Scientist: The target is a bacterial DUF2283 domain-containing protein.

Target sequence: MAQYYFEREVRTSNGECYTVLEDGKSIGRLDLHFVPGIVHGTLVVSESLTQDAIQELMSMIDEDLTDAIGVERDDLVIHVHQGRDLGVFTHNDPNIHEGHGDSGTTTPPAGA

Starting nanobody, numbered sequentially along the chain: QVQLVESGGGLVQPGGSLRLSCAASGFMFRFAWMTWVRQAPGKGPEWIATISPNDDTYYDDSTKGRFTISRDNAKNTLYLQMTSLKPEDTALYYCAKGSAKNSSPGLGGIQYRGPGTQVTVSS

Predicted starting complex, target first:
Amino acid sequence: MAQYYFEREVRTSNGECYTVLEDGKSIGRLDLHFVPGIVHGTLVVSESLTQDAIQELMSMIDEDLTDAIGVERDDLVIHVHQGRDLGVFTHNDPNIHEGHGDSGTTTPPAGA
Amino acid sequence: QVQLVESGGGLVQPGGSLRLSCAASGFMFRFAWMTWVRQAPGKGPEWIATISPNDDTYYDDSTKGRFTISRDNAKNTLYLQMTSLKPEDTALYYCAKGSAKNSSPGLGGIQYRGPGTQVTVSS
């Protein structure tokens, strides 16, 4: 039987983003937005997941997110899609740039 | 928060019929396994029927053929149609929500239950 897990990748004041894992392998993403009284989100999963697996994931989202996040809500609204993972695209920063590589320009902008 | 509110109970004569309803809120009813359980005074809980998110149904042998579980996902409502009622069917009837991780029929997977509705079968 497959085992599903949500691994949080991002947390903001008003949202969370998760990787969805099946037996340790990434098979989707869940992105959530918290608004007054409502949690909105998008679940994208692999085309290989069955309807039963998606139903189990939806029930886990409804149960686990209520308890783990601790956000009171009157409703949970999740848009669900199946698709192919085309990859993750970033600005390709070299390891040197992951630190503060230019010390002369690290001063943050003044207010506004 | 999960709420389950049963209705439709009452006093009925032997051989009669009742339809119980369970209004559900605070969770995604469409994806939940739902169960009817009854409990007579001085007895333990008795599993009656379970319905899956896909409308697959499962019944205890004692009520099979007389009781029918169904659901209406548009109304977030679970039903139990009872026919050919007998005095031994007298009990408090409550609906229950199962958990995603324990999705088998029976008493073992119950996560939440309602307060119940009384059914009394008497002449």

Colleague: Every structure and binding outcome here comes from prediction, and none has been measured.

Scientist: The first trial is F27N, in the binder's CDR1. What does Phe27 touch, and how does the mutation fare?

Colleague: The starting nanobody has no reliable placement on the target, so its contacts are unknown. The mutation is predicted to be deleterious. The Asn27 variant cannot be placed either, so contacts offer no explanation. The start remains the parent sequence.

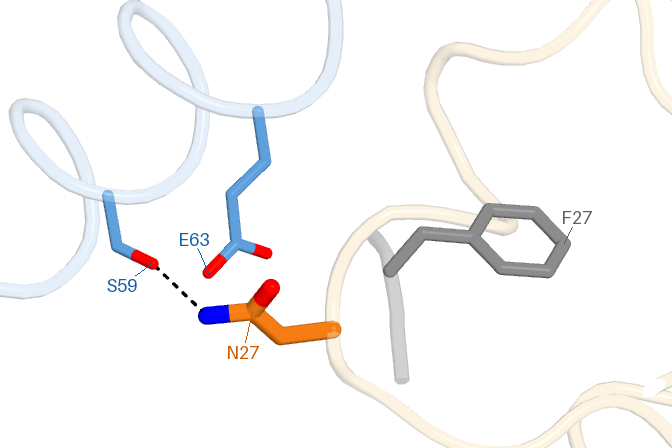
F27N near target Ser59 and Glu63, with the old binder overlaid on the new pose, the old side chain gray, the new one orange and target residues blue. The close-ups each come from a single predicted structure, whose polar contacts are dashed; some don't hold up in repeat predictions, and the text doesn't count them.

Scientist: What about G98I+K101R, in CDR3?

Colleague: Neither old residue has contacts that can be assigned. The pair is predicted to be strongly beneficial and becomes the parent sequence. Arg101 forms a salt bridge with target Asp64, lies against Met60 and hydrogen-bonds to the backbone of Tyr4, while Ile98 only grazes target Glu63. Arginine's broad guanidinium group may bridge these partners better than lysine, and isoleucine may stiffen the loop, but this trial cannot divide the credit.

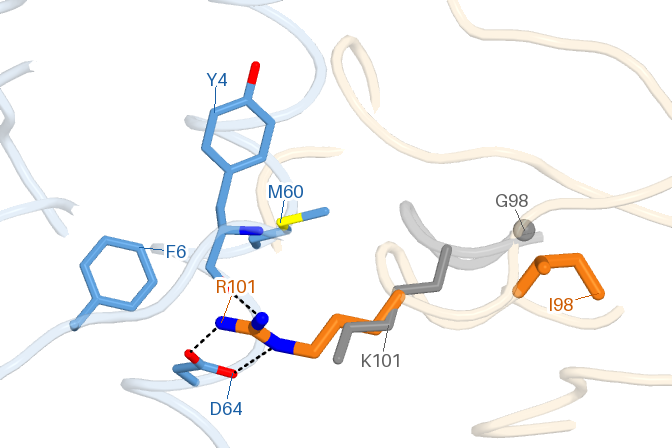
G98I+K101R, with target Tyr4, Phe6, Met60 and Asp64.

Scientist: How does A100Y+R101Y compare with that?

Colleague: Ala100 sits against target Ser59 and Met60, with its backbone hydrogen-bonded to Glu63, and Arg101 holds the bridge to Asp64. The two tyrosines are predicted to be strongly deleterious, leaving no dependable binding arrangement. Crowding at position 100, loss of charge at 101, or both could be responsible.

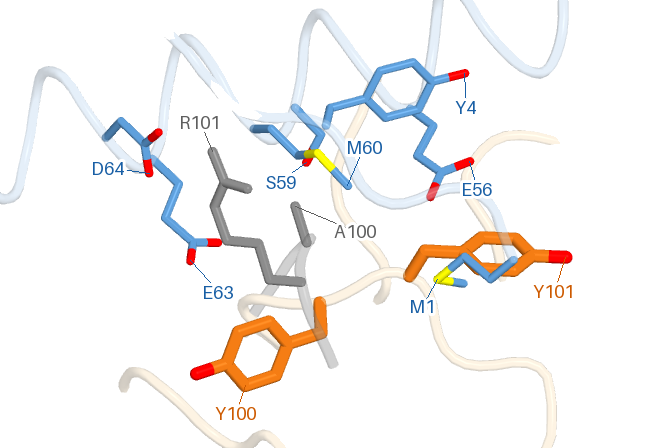
A100Y+R101Y, with target residues including Ser59, Met60, Glu63 and Asp64.

Scientist: And R101N on its own?

Colleague: This changes only the arginine that meets target Tyr4, Met60 and Asp64. It is predicted to be strongly deleterious, and the complex becomes uncertain. Asparagine can form hydrogen bonds, but it is short and uncharged, so it probably cannot replace the link to Asp64.

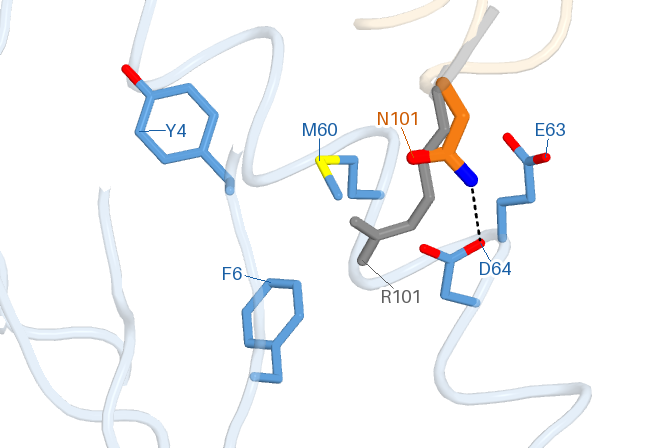
R101N, with target Tyr4, Phe6, Met60, Glu63 and Asp64.

Scientist: What does a larger side chain do there, as in R101F?

Colleague: The parent's arginine provides both nonpolar contact with target Met60 and charge pairing with Asp64. Phenylalanine is predicted to be strongly deleterious, with no trustworthy placement. A ring could in principle cover methionine, so the result suggests that bulk and hydrophobicity are not enough here.

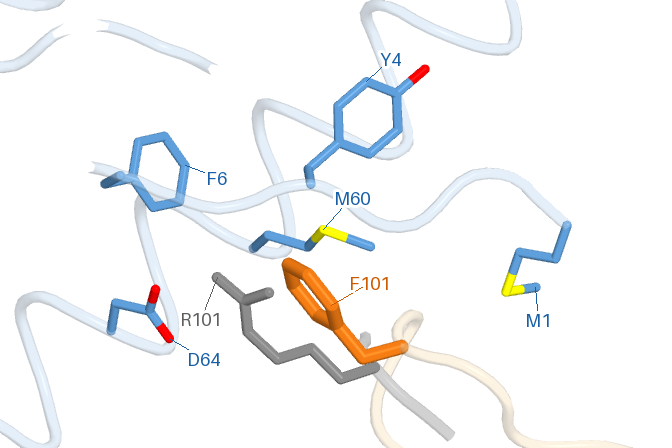
R101F, with target Met1, Tyr4, Phe6, Met60 and Asp64.

Scientist: G26H+S99V changes both CDR1 and CDR3. What happens?

Colleague: Gly26 just brushes target Thr66, while Ser99 hydrogen-bonds to Glu63. Together the mutations are predicted to be strongly deleterious, and no new contacts can be trusted. Valine lacks the hydroxyl that serine offers the carboxylate, which is a plausible cause, though replacing a flexible glycine could also strain CDR1.

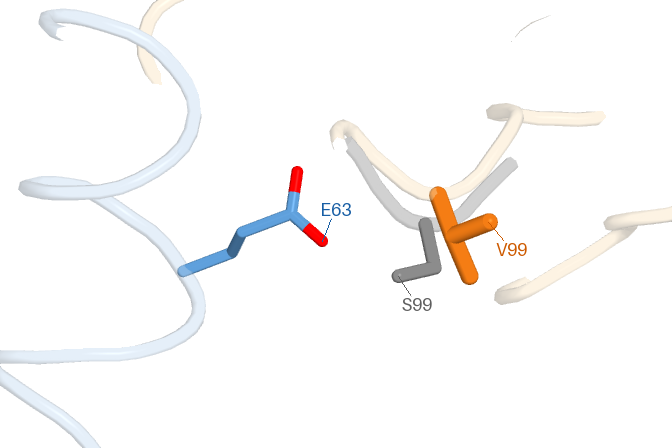
The S99V mutation, with target Glu63.

Scientist: What comes of A100K?

Colleague: Ala100 lies close to the target helix at Ser59, Met60 and Glu63. Lysine is predicted to be strongly deleterious, and the binder loses its defined position. Although acidic residues are nearby, there is probably too little room for a long side chain, whatever its charge.

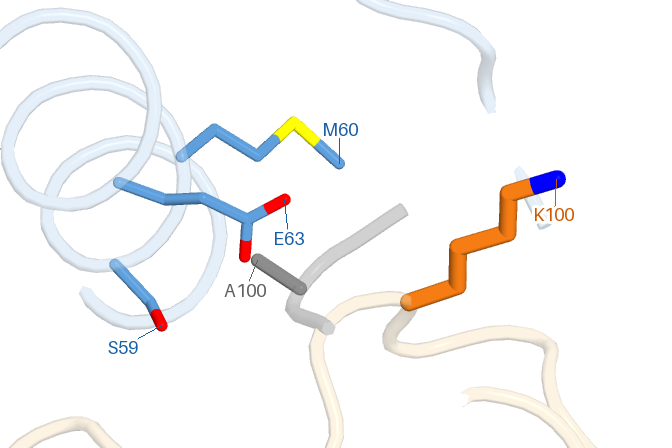
A100K, with target Ser59, Met60 and Glu63.

Scientist: Next is M28K+K97R. What are the old residues doing?

Colleague: Met28 in CDR1 rests against target Met58, Asp62 and Leu76, and its backbone hydrogen-bonds to Asp62. Lys97 in CDR3 forms a salt bridge with target Glu63. This pair is predicted to be strongly deleterious and gives no credible complex. Lys28 would bring a charge into a largely hydrophobic patch, while Arg97 keeps its charge but changes shape. Either could contribute.

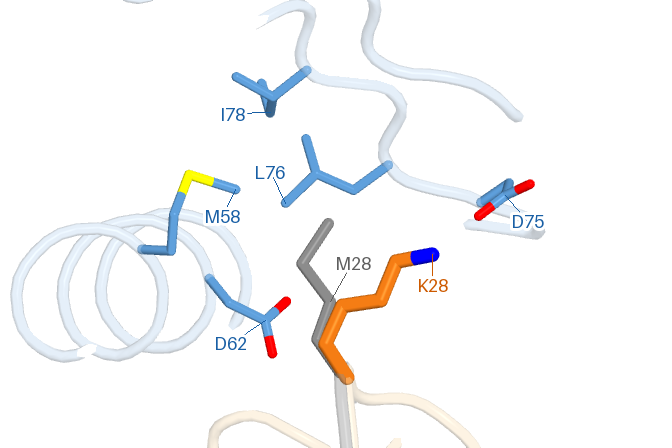
The M28K mutation, with target Met58, Asp62, Asp75, Leu76 and Ile78.

Scientist: And F31L+S99F?

Colleague: Phe31 in CDR1 covers target Gln55, Met58 and Ser59, with a backbone hydrogen bond to Ser59, and Ser99 bonds to target Glu63. The combination is predicted to be strongly deleterious, leaving the docking unresolved. As with valine, position 99 loses its hydroxyl, but both substitutions come with another mutation, so the need for serine remains an inference.

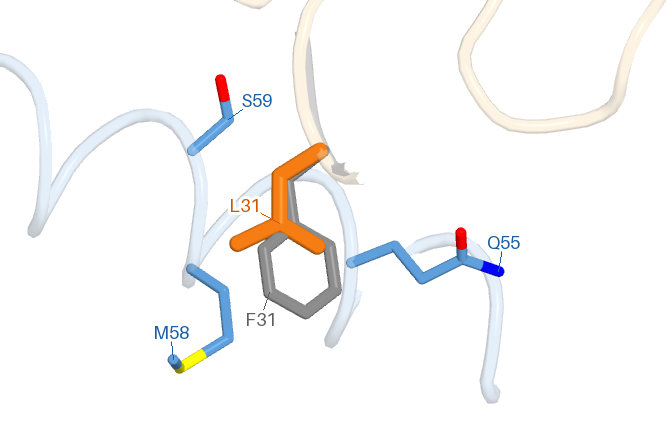
The F31L mutation, with target Gln55, Met58 and Ser59.

Scientist: How does M28F fare?

Colleague: The parent sequence is still the G98I+K101R variant, where Met28 touches target Met58, Asp62 and Leu76. Phenylalanine is predicted to be beneficial and is carried forward. It keeps those contacts, including the backbone bond to Asp62, and also reaches target Ile78. The broader ring seems to fill the hydrophobic patch between helix and strand more completely.

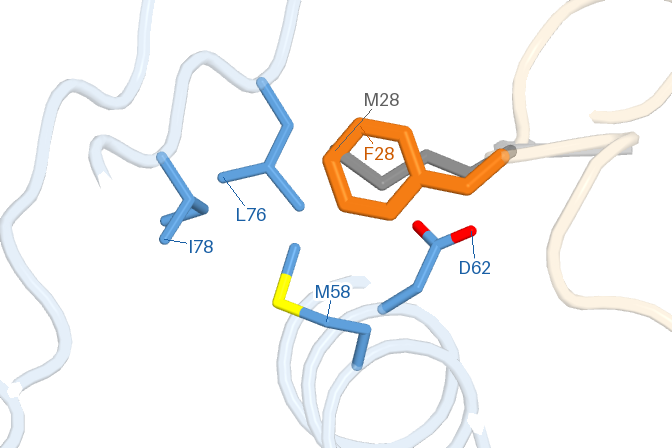
M28F, with target Met58, Asp62, Leu76 and Ile78.

Scientist: From that parent, what does F27R+N54Q do?

Colleague: Phe27 makes only glancing contact with target Asp62, whereas Asn54 in CDR2 hydrogen-bonds to target Asp52 and Gln55. The mutations are predicted to be strongly deleterious, and the binder can no longer be placed reliably. Glutamine's extra methylene may push the amide past its partners. Phe27 might also support the shape of CDR1, which would fit the F27N result.

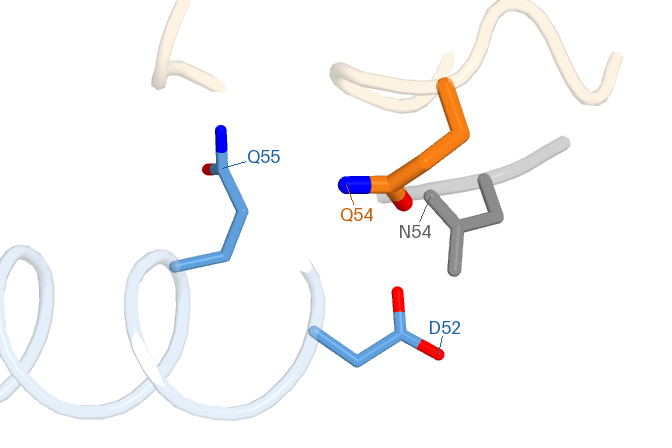
The N54Q mutation, with target Asp52 and Gln55.

Scientist: What if position 100 gets smaller, with A100G?

Colleague: Alanine nestles against target Ser59 and Met60. Removing its methyl group is predicted to be deleterious. Gly100 keeps the backbone bond to Glu63 but loses that packing. Elsewhere, Phe31 no longer rests on target Ser59, and Arg101 loses its bond to target Tyr4. Taken with the lysine and tyrosine variants, this suggests a space about the size of a methyl group, best kept filled.

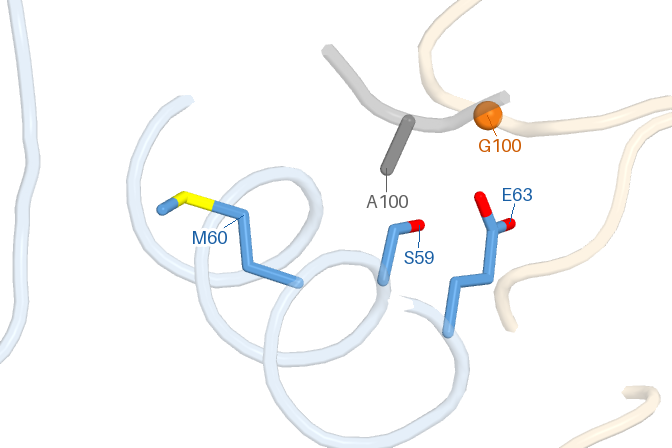
A100G, with target Ser59, Met60 and Glu63.

Scientist: And F31S?

Colleague: Phe31 spans target Gln55, Met58 and Ser59. Serine is predicted to be deleterious. It hydrogen-bonds to Gln55 and still touches Ser59, but gives up Met58 and the backbone bond to Ser59. The bonds from binder Asn54 to Gln55 and from binder Arg101 to Tyr4 also disappear. A new polar contact apparently does not repay the loss of the ring's surface.

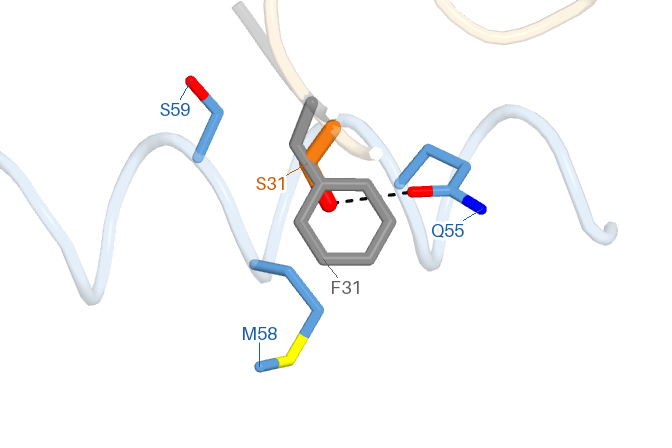
F31S, with target Gln55, Met58 and Ser59.

Scientist: What about A32H+S103R?

Colleague: Ala32 in CDR1 hardly reaches target Ser59, and Ser103 in CDR3 has no consistent partner. This pair is predicted to be beneficial and joins the parent sequence. His32 lies against target Ser59 and Asp62 and hydrogen-bonds to Asp62, while Arg103 rests on target Glu56 in a salt bridge.

The surroundings adjust too. Binder Gln111 and Tyr112 gain hydrogen bonds to target Asp67, and Ala100 now presses on Glu63, although the bonds from Phe31 to Ser59 and Arg101 to Tyr4 are lost. Engaging more of the helix's carboxylates probably outweighs those losses, but neither mutation is tested alone.

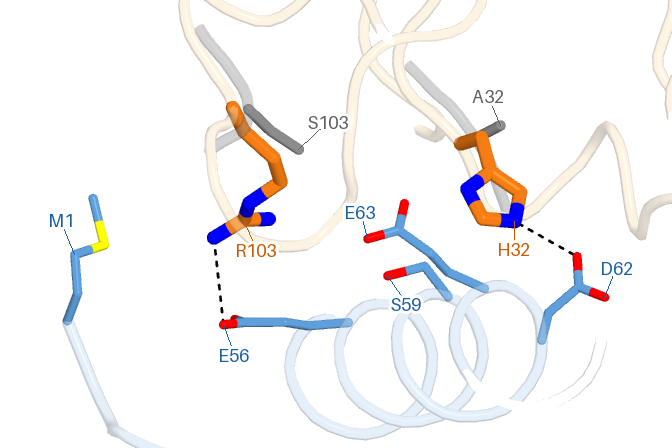
A32H+S103R, with target Met1, Glu56, Ser59, Asp62 and Glu63.

Scientist: With those in place, what is the effect of R101G?

Colleague: Arg101 still leans on target Met60 and pairs with Asp64. Glycine is predicted to be strongly deleterious, with no well-defined complex. The added contacts elsewhere do not seem to compensate. Every replacement of this arginine removes its long, positively charged side chain, which is the likely common cause.

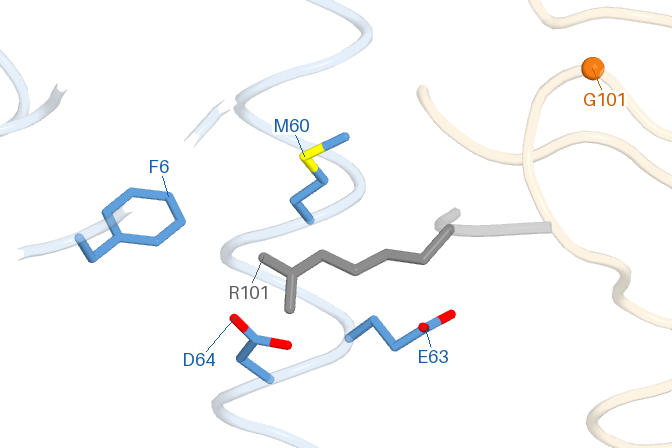
R101G, with target Phe6, Met60, Glu63 and Asp64.

Scientist: How does F28M+H32N turn out?

Colleague: Phe28 contacts target Met58, Asp62, Leu76 and Ile78, and His32 engages Ser59 and Asp62. Changing both is predicted to be strongly deleterious, though the binder still docks. Met28 loses Ile78, while Asn32 only skims Ser59 and Asp62 and makes no hydrogen bond. Methionine already ranks below phenylalanine in the single comparison, and asparagine's shorter reach may add to the cost.

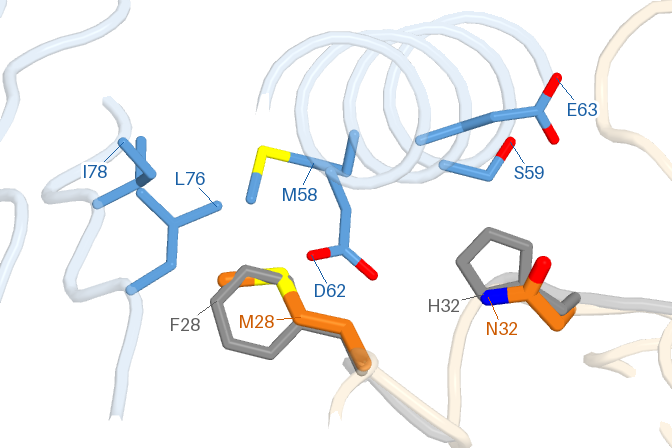
F28M+H32N, with target Met58, Ser59, Asp62, Glu63, Leu76 and Ile78.

Scientist: And H32Y+R103I?

Colleague: His32 sits on target Ser59 and bonds to Asp62, and Arg103 pairs with target Glu56. These mutations are predicted to be strongly deleterious. Tyr32 keeps histidine's contacts and adds a hydrogen bond to the Ser59 backbone, but Ile103 finds no lasting partner. Binder Phe31 loses its packing against Ser59, as does Ala100 against Ser59 and Met60. The missing salt bridge may be responsible, or the larger tyrosine may lift its neighbours off the helix.

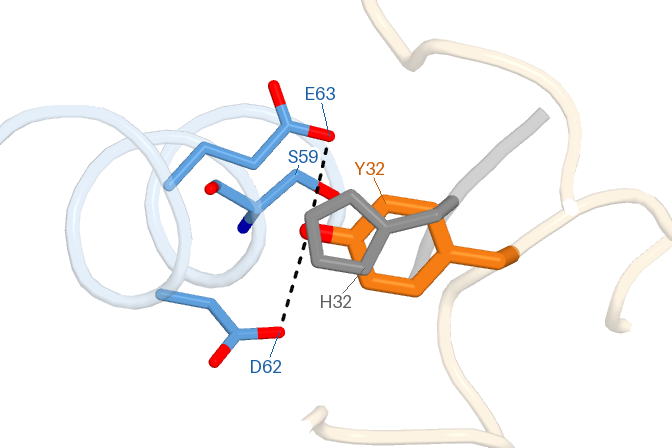
The H32Y mutation, with target Ser59, Asp62 and Glu63.

Scientist: Which design ranks highest overall?

Colleague: The one carrying M28F+A32H+G98I+K101R+S103R. It is predicted to be far better than the start, with a confidently modelled interface.

Its sequence is: QVQLVESGGGLVQPGGSLRLSCAASGFFFRFHWMTWVRQAPGKGPEWIATISPNDDTYYDDSTKGRFTISRDNAKNTLYLQMTSLKPEDTALYYCAKISARNRSPGLGGIQYRGPGTQVTVSS

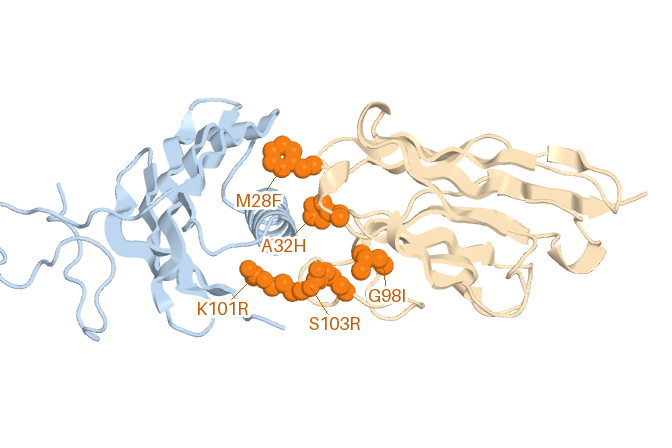
The final complex, with the target pale blue, the binder pale orange and side chains that differ from the start as orange spheres.

Scientist: So what does this target want from a binder?

Colleague: The predictions favor positive charges and hydrogen-bond donors matched to its acidic helix. In CDR3, the best-supported choice is Arg101, against target Met60 and Asp64. Arg103 pairs with target Glu56, Lys97 and Ser99 meet Glu63, and Gln111 and Tyr112 bond to Asp67. From the other loops, His32 reaches target Asp62, and Asn54 reaches Asp52 and Gln55. Apart from Arg101, these preferences rest on paired mutations or modelled contacts alone, as does keeping Ile98.

The predictions also favor a close nonpolar fit: an aromatic Phe28 over target Met58, Leu76 and Ile78, Phe31 across Gln55, Met58 and Ser59, and a small Ala100 against Ser59 and Met60. They argue against uncharged residues at binder position 101, a long side chain or none at 100, and giving up the rings at 28 and 31. Even on this acidic surface, added positive charge is expected to help only where it has room and a carboxylate within reach.